The target was bacterial Transcriptional Coactivator p15 (PC4).

Target sequence: MTDIKRNDTEIVRVSKREYKGHEFIDLRIYYQDDEGDYKPTKKGITINPKLVDELIDALKKEKDSAPEKE

Starting minibinder sequence: SEEQMLLVIIKESLYPVRRLLRKGLSEDRMVRRFRRFVRRNPNMAYLATFSSRSIRRIILLMLRLIRNGNVEFFGEEEEEEDEDDNQ

The predicted pose of the binder on its target:
Amino acid sequence: MTDIKRNDTEIVRVSKREYKGHEFIDLRIYYQDDEGDYKPTKKGITINPKLVDELIDALKKEKDSAPEKE
Amino acid sequence: SEEQMLLVIIKESLYPVRRLLRKGLSEDRMVRRFRRFVRRNPNMAYLATFSSRSIRRIILLMLRLIRNGNVEFFGEEEEEEDEDDNQ
């Protein structure tokens, strides 16, 4: 389980979950309350871990490409 | 780390992409709308330097994943359907 800073008050929590024998990555926004505790929001997604890797690779590939001047 | 930042980018991108798909926008309009989201959201600043072609490629990949049922969304979209300029 990994927490990634989203902004000053929110994180994205990365969790590996298993449901009925299938492994998924859960990406969910948590917000920090007044006591400093992180609480889950309803905003979350689950993705196949292999496809998360594909998205990461694609983002890196496009970042490494020379940008088109716009 | 860069990969952790990319996970944030993935999370932040998939909701707007699904919203654009549900509206039935053309690819060109999806790219314009998505780039507007990037400009308005500091969490997506990584994408701010991407060309329109790169943005299109990322959107099309995400659309494929959504259409194939490989992404499950929970909760409602928090961003209301703002008036899309030039609908």
């Amino acid at each position: 389980m990994t927490d990634i800073k989203r902004n000053d008050t929110e994180i994205v929590r990365v969790s590996k979950r298993e449901y009925k024998g299938h492994e998924f990555i859960d990406l969910r926004i948590y917000y920090q309350d007044d006591e400093g505790d992180y609480k889950p929001t309803k905003k979350g997604i689950t993705i196949n871990p292999k496809l998360v890797d594909e998205l990461i690779d694609a983002l890196k590939k496009e970042k490494d490409s020379a940008p088109e001047k716009e | 780390s860069e990969e952790q930042m990319l996970l944030v980018i993935i999370k932040e991108s998939l909701y707007p992409v699904r919203r654009l798909l549900r509206k039935g926008l053309s690819e060109d309009r999806m790219v314009r709308r998505f780039r507007r989201f990037v400009r308005r959201n500091p969490n997506m600043a990584y994408l701010a330097t991407f060309s329109s072609r790169s943005i299109r490629r990322i959107i099309l990949l995400m659309l494929r994943l959504i259409r194939n049922g490989n992404v499950e969304f929970f909760g409602e979209e928090e961003e209301e359907e703002d008036e899309d300029d030039n609908q």

All structures were generated by a model, and all effects on binding were predicted from those structures rather than measured.

The first mutant carried Glu72Ile, in the binder's C-terminal loop, where the glutamate formed a backbone-to-backbone hydrogen bond with target Thr46. It ranked about level with the starting design, which stayed as the parent sequence, the best so far and the basis for the next change. Isoleucine kept the hydrogen bond, as expected of an interaction that needs no particular side chain, while binder Ile9 lost contact with target Leu59.

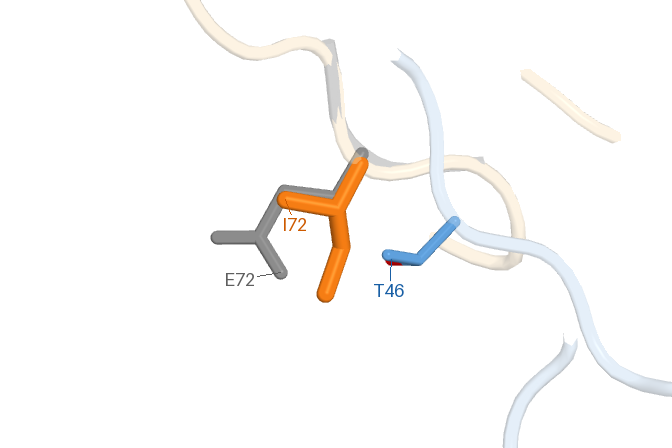
Glu72Ile beside target Thr46, with the old side chain in gray, the new one in orange and the target in blue. Throughout, dashed lines are the polar contacts of just the one model drawn; the text follows the consensus of the predictions, so the two can differ.

Glu77Gly lay farther along the same loop, at a residue with no stable target contact. Predicted binding was essentially unchanged, and the change was not kept. The glycine only grazed target Lys42, suggesting that this position contributed little.

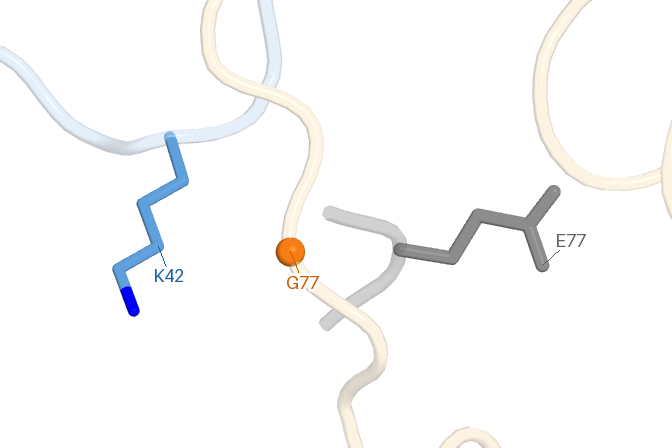
Glu77Gly near target Lys42, with the old binder superimposed on the new pose.

Tyr46Leu and Asn70Ser altered loop residues that rested against target Lys63 and Leu51, respectively. The modelled interface neither improved nor deteriorated, so the parent sequence stood. Leu46 still met Lys63, whereas Ser70 merely brushed target Thr46, Ile47, Asn48 and Leu51. Binder Glu2 also gained a salt bridge to Lys63, so small gains and losses may have cancelled.

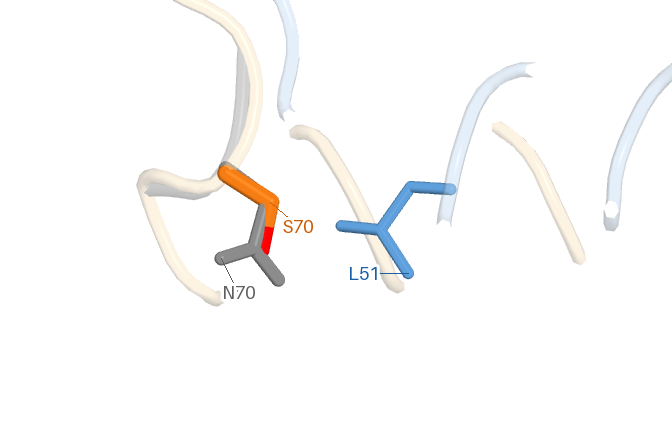
Asn70Ser beside target Leu51.

Lys11Trp changed a residue in the binder's first helix that lay against target Leu27, Ile29 and Lys43. This mutant was predicted to bind more tightly and became the parent sequence. Tryptophan retained those neighbours and added a hydrogen bond to the backbone of Leu27. Elsewhere, binder Gln4 reached target Thr2, and binder Asn43 left target Arg6. Lysine had probably been a poor match because it placed a positive charge among hydrophobic side chains and beside another lysine.

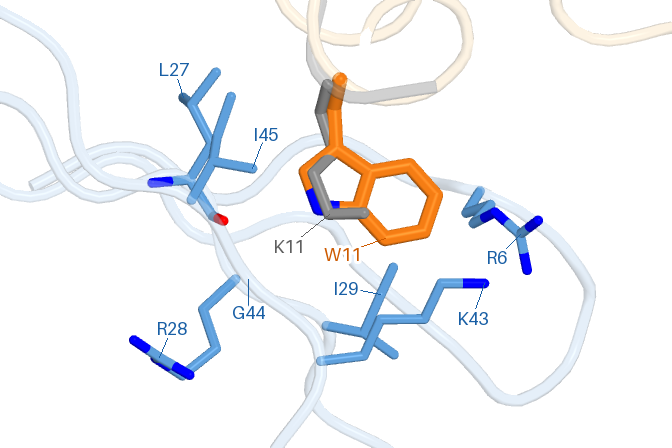
Lys11Trp among target residues including Leu27, Ile29 and Lys43.

The next mutant combined Leu65Met and Phe74His. Leu65, in the binder's third helix, touched target Leu51 and Leu55, while loop residue Phe74 lay against target Gly44 and Thr46 and shared a backbone hydrogen bond with Gly44. The ranking hardly moved, and neither change was retained. Methionine kept its neighbours and reached target Glu54. Histidine preserved the backbone bond, touched target Ile45 and hydrogen-bonded to Thr46. Added contacts need not bring a net gain, perhaps because a new hydrogen bond often just replaces one to water.

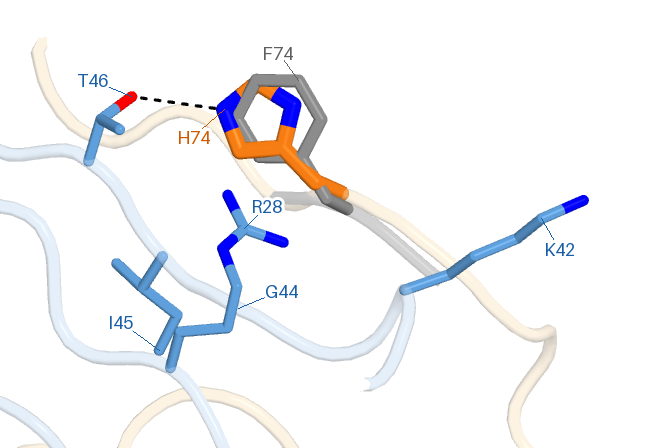
Phe74His alongside target Gly44, Ile45 and Thr46.

Tyr15Phe was paired with Thr49Ser. In the first helix, Tyr15 sat against target Lys43 and Ile45 and hydrogen-bonded to the backbone of target Gly44; loop residue Thr49 touched target Lys69. The mutant ranked far lower and was discarded. It could not be placed reliably on the target, leaving its contacts unknown. Phenylalanine lacks the tyrosine hydroxyl, so losing the bond to Gly44 was a plausible cause, although Thr49Ser may have contributed.

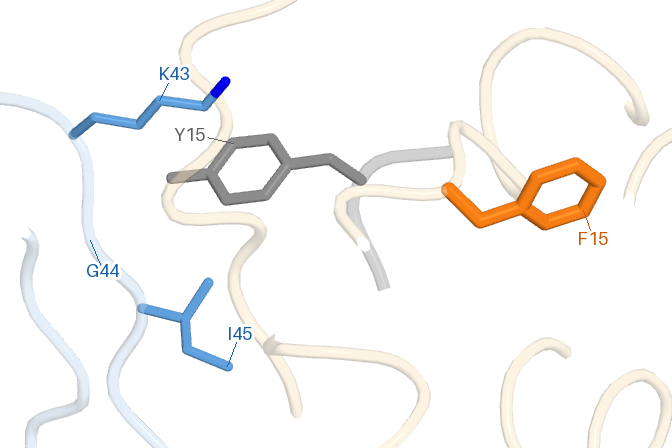
Tyr15Phe superimposed on the parent pose, with target Lys43, Gly44 and Ile45.

Asn70Val and Glu72Asn both fell in the C-terminal loop, where Asn70 touched target Leu51 and Glu72 paired with the backbone of target Thr46. The modelled interface was about as good as before, and the parent sequence was kept. Both interactions survived, and Asn72 added a hydrogen bond to Thr46. These positions appeared to accept quite different side chains.

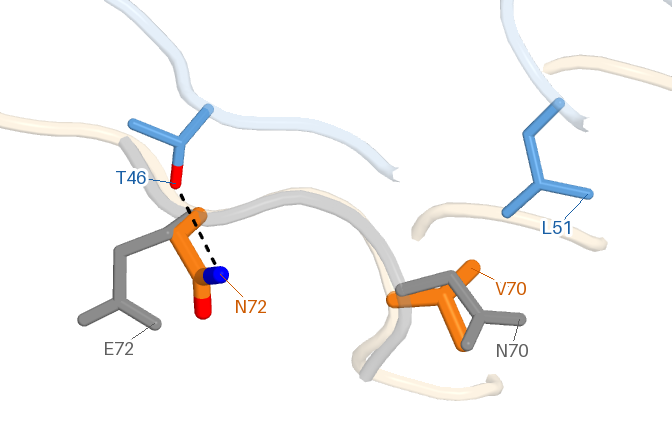
Asn70Val and Glu72Asn with target Leu51 and Thr46.

Leu7Glu came with Ser54Lys. Leu7, in the first helix, contacted target Ile4, Val14 and Ile56, and Ser54, in the third, hydrogen-bonded to target Glu62. This mutant was predicted to bind much more weakly and was dropped. No dependable binding arrangement emerged. Burying a carboxylate among hydrophobic residues strips it of water without offering a partner, which made Leu7Glu the likelier cause, but the changes were not tested separately.

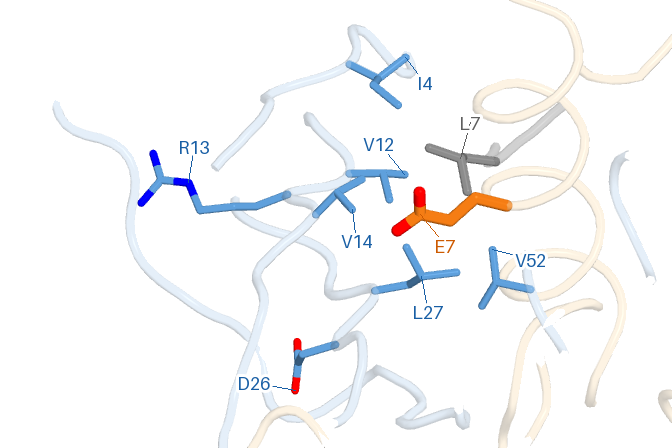
Leu7Glu overlaid on the parent pose, among target residues including Ile4, Val12, Val14 and Leu27.

Glu72Ile was then tried on the Trp11 parent sequence, in which Glu72 still bonded to the backbone of target Thr46. Once again it made no appreciable difference to the ranking and was left out. The backbone bond persisted, reinforcing the impression that the main chain did the work here.

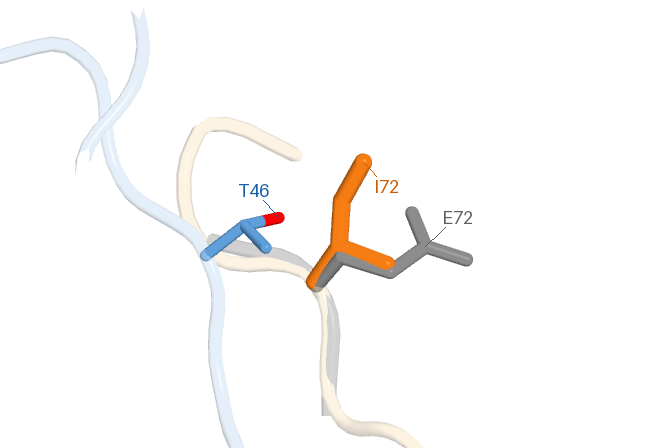
Glu72Ile next to target Thr46.

Leu14Lys and Asn70Asp replaced a first-helix residue touching target Ile45 and a loop residue touching target Leu51. The modelled interface deteriorated sharply, and neither change was carried forward. The binder's placement was too uncertain to assign contacts. Each change brought a charge to a hydrophobic neighbour, so either could have been responsible. Position 70 had tolerated serine and valine, but both are uncharged.

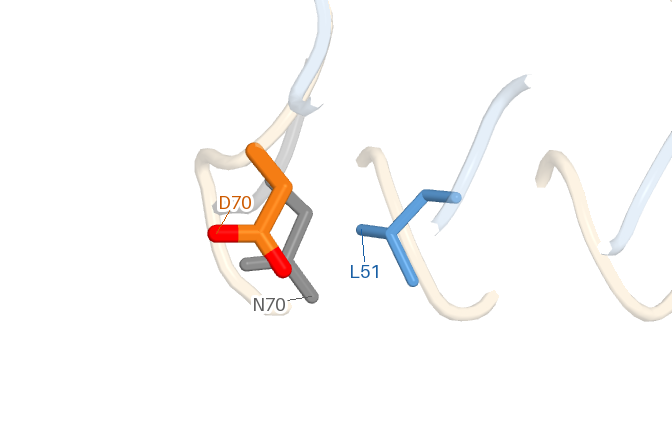
Asn70Asp superimposed on the parent pose, near target Leu51.

Glu12Arg and Glu72Lys each reversed a charge. Glu12, in the first helix, formed a salt bridge with target Arg6, and Glu72 made its backbone bond with target Thr46. Weaker binding was predicted, so the parent sequence remained. Lys72 kept the backbone bond, but Arg12 now put a positive charge close to Arg6. Binder Leu7 also lost its packing against target Ile4, as did binder Arg57 against target Glu62. Turning attraction into repulsion at position 12 was the simplest explanation, though an effect of Lys72 could not be excluded.

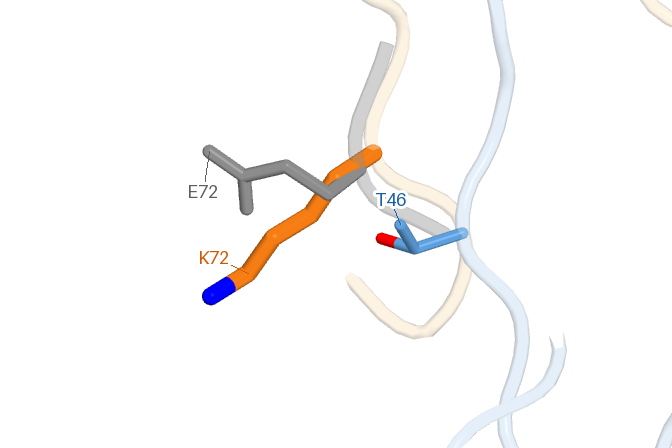
Glu72Lys beside target Thr46.

Trp11Leu was combined with Ser54Gln. Trp11 lay against target Leu27, Ile29 and Lys43 and bonded to the Leu27 backbone, while Ser54 hydrogen-bonded to target Glu62. The modelled interface improved, and both changes entered the parent sequence. Leucine gave up the hydrogen bond but settled among target Val12, Leu27, Ile29, Gly44 and Ile45. Glutamine kept a hydrogen bond to Glu62 and reached its backbone as well. Packing shifted nearby, with binder Tyr15 gaining target Gly44 and binder Leu14 losing Ile45. A better hydrophobic fit at position 11, a longer polar reach at position 54, or both could have produced the gain.

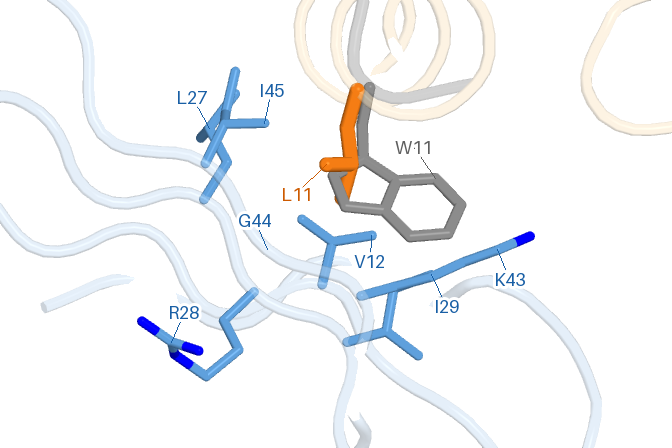
Trp11Leu among target Val12, Leu27, Ile29, Gly44 and Ile45.

Pro16Arg and Glu72Ile followed. Pro16, in the first helix, had no persistent target contact, and Glu72 paired with the backbone of target Thr46. The mutant ranked higher and took over as the parent sequence. Arg16 made no lasting contact either, and Ile72 simply kept the backbone bond, so their own contacts did not explain the result. Elsewhere, binder Phe74 exchanged target Lys42 for Asp26 and Ile45, and binder Gly75 gained a backbone bond to Lys42. Proline lacks the amide hydrogen used in helical hydrogen bonding, so replacing it may have steadied the helix. That fitted the neutral results for Glu72Ile on earlier parents, but Pro16Arg was never tested alone.

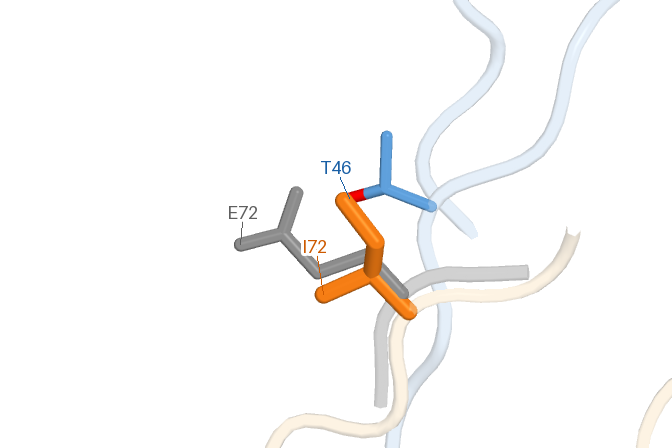
Glu72Ile with target Thr46.

In the next mutant, Leu11Met accompanied Gln54Asn. Leu11 occupied the patch formed by target Val12, Leu27, Ile29, Gly44 and Ile45, and Gln54 hydrogen-bonded to target Glu62. It was predicted to bind more weakly and was set aside. Methionine kept most of the patch but lost Gly44, while asparagine touched Glu62 without hydrogen bonding. Salt bridges from binder Glu12 to target Lys43 and from binder Arg64 to target Glu54 also disappeared. The shorter amide may have been poorly placed, or the more flexible methionine may have fitted less snugly.

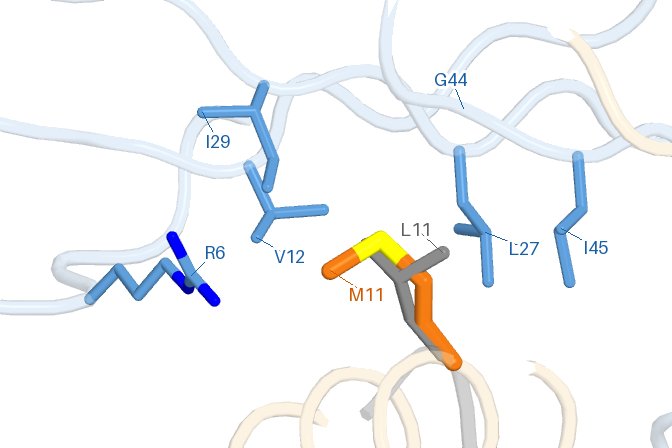
Leu11Met amid target Val12, Leu27, Ile29, Gly44 and Ile45.

Gln4Glu and Glu76Asp affected a first-helix residue resting on target Ile4 and a loop residue that only skimmed target Lys42. Predicted binding stayed much the same, and the changes were not adopted. Both contacts persisted. Position 4 probably lay exposed enough for a carboxylate to remain in water while the rest of the side chain touched Ile4.

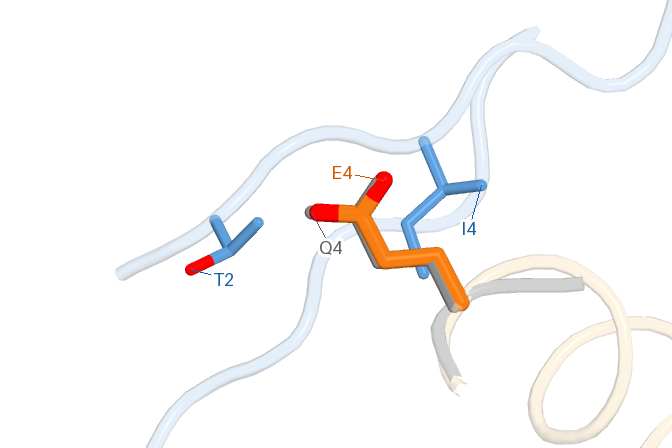
Gln4Glu near target Thr2 and Ile4.

Ile10Val shortened a first-helix side chain touching target Leu55, and Tyr46Trp enlarged a loop residue that lay against target Leu59 and Lys63, with a backbone hydrogen bond to the latter. Together they ranked alongside the parent sequence, which was retained. The new residues preserved all those contacts, suggesting some latitude in size. Binder Gln54 lost a hydrogen bond to target Glu62, perhaps offset by gains such as binder Leu7 reaching target Ile56.

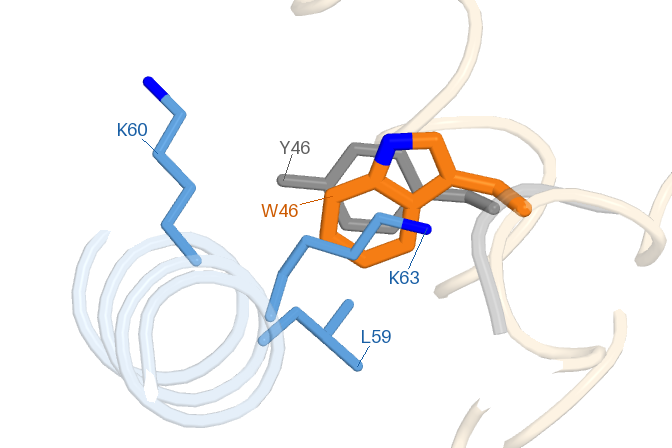
Tyr46Trp beside target Leu59, Lys60 and Lys63.

Arg64Tyr was tested with Phe74Lys. Arg64, in the third helix, formed a salt bridge with target Glu54. Phe74 covered target Asp26, Arg28, Gly44, Ile45 and Thr46 and paired with the Gly44 backbone. The modelled interface held steady, and the parent sequence was unchanged. Tyr64 found no stable partner. Lys74 kept the backbone bond and traded some packing for a salt bridge to Asp26 and a hydrogen bond to Thr46, which may have balanced the losses.

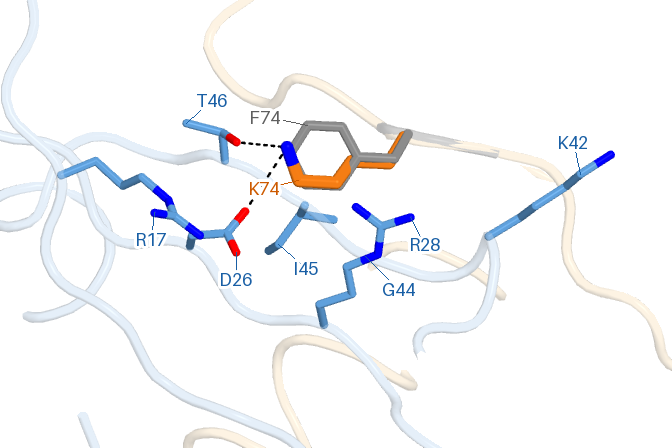
Phe74Lys with target residues including Asp26, Arg28, Gly44 and Thr46.

The best design overall was the parent sequence established by Pro16Arg and Glu72Ile. It differed from the start by Lys11Leu, Pro16Arg, Ser54Gln and Glu72Ile, ranked far higher, and had a confidently predicted interface.

Final sequence: SEEQMLLVIILESLYRVRRLLRKGLSEDRMVRRFRRFVRRNPNMAYLATFSSRQIRRIILLMLRLIRNGNVIFFGEEEEEEDEDDNQ

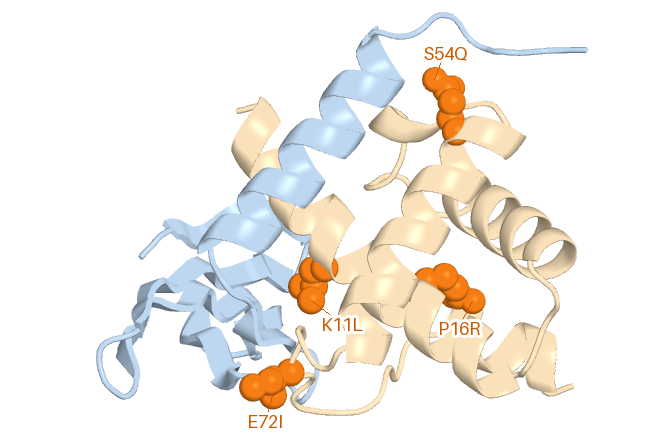
The final complex, with the target in pale blue, the binder in pale orange and the side chains that differ from the start as orange spheres.

Taken together, the predictions favored a binder whose first helix presented hydrophobic side chains at positions 7, 10 and 11. At position 11, facing target Val12, Leu27, Ile29 and Ile45, tryptophan ranked above lysine, and the best design used leucine. Beside this patch, the favored designs kept Tyr15 for its hydrogen bond to target Gly44 and an acidic residue at position 12 opposite target Arg6. The best also had arginine instead of proline at position 16, possibly for the sake of the helix.

In the third helix, binder Ile58, Leu61, Met62 and Leu65 covered the target surface around Leu51, Leu55 and Leu59, and the preferred combination placed glutamine at position 54, within hydrogen-bonding reach of target Glu62. Binder positions 72, 74 and 75 paired with target Thr46, Gly44 and Lys42 through the backbone, and positions 72 and 74 accepted varied side chains.

The evidence on what to avoid came from paired changes and was therefore less specific. The predictions disfavored mutants that put charges against hydrophobic target residues at binder positions 7, 14 or 70, removed the Tyr15 hydroxyl, combined Met11 with Asn54, or set a positive charge opposite target Arg6.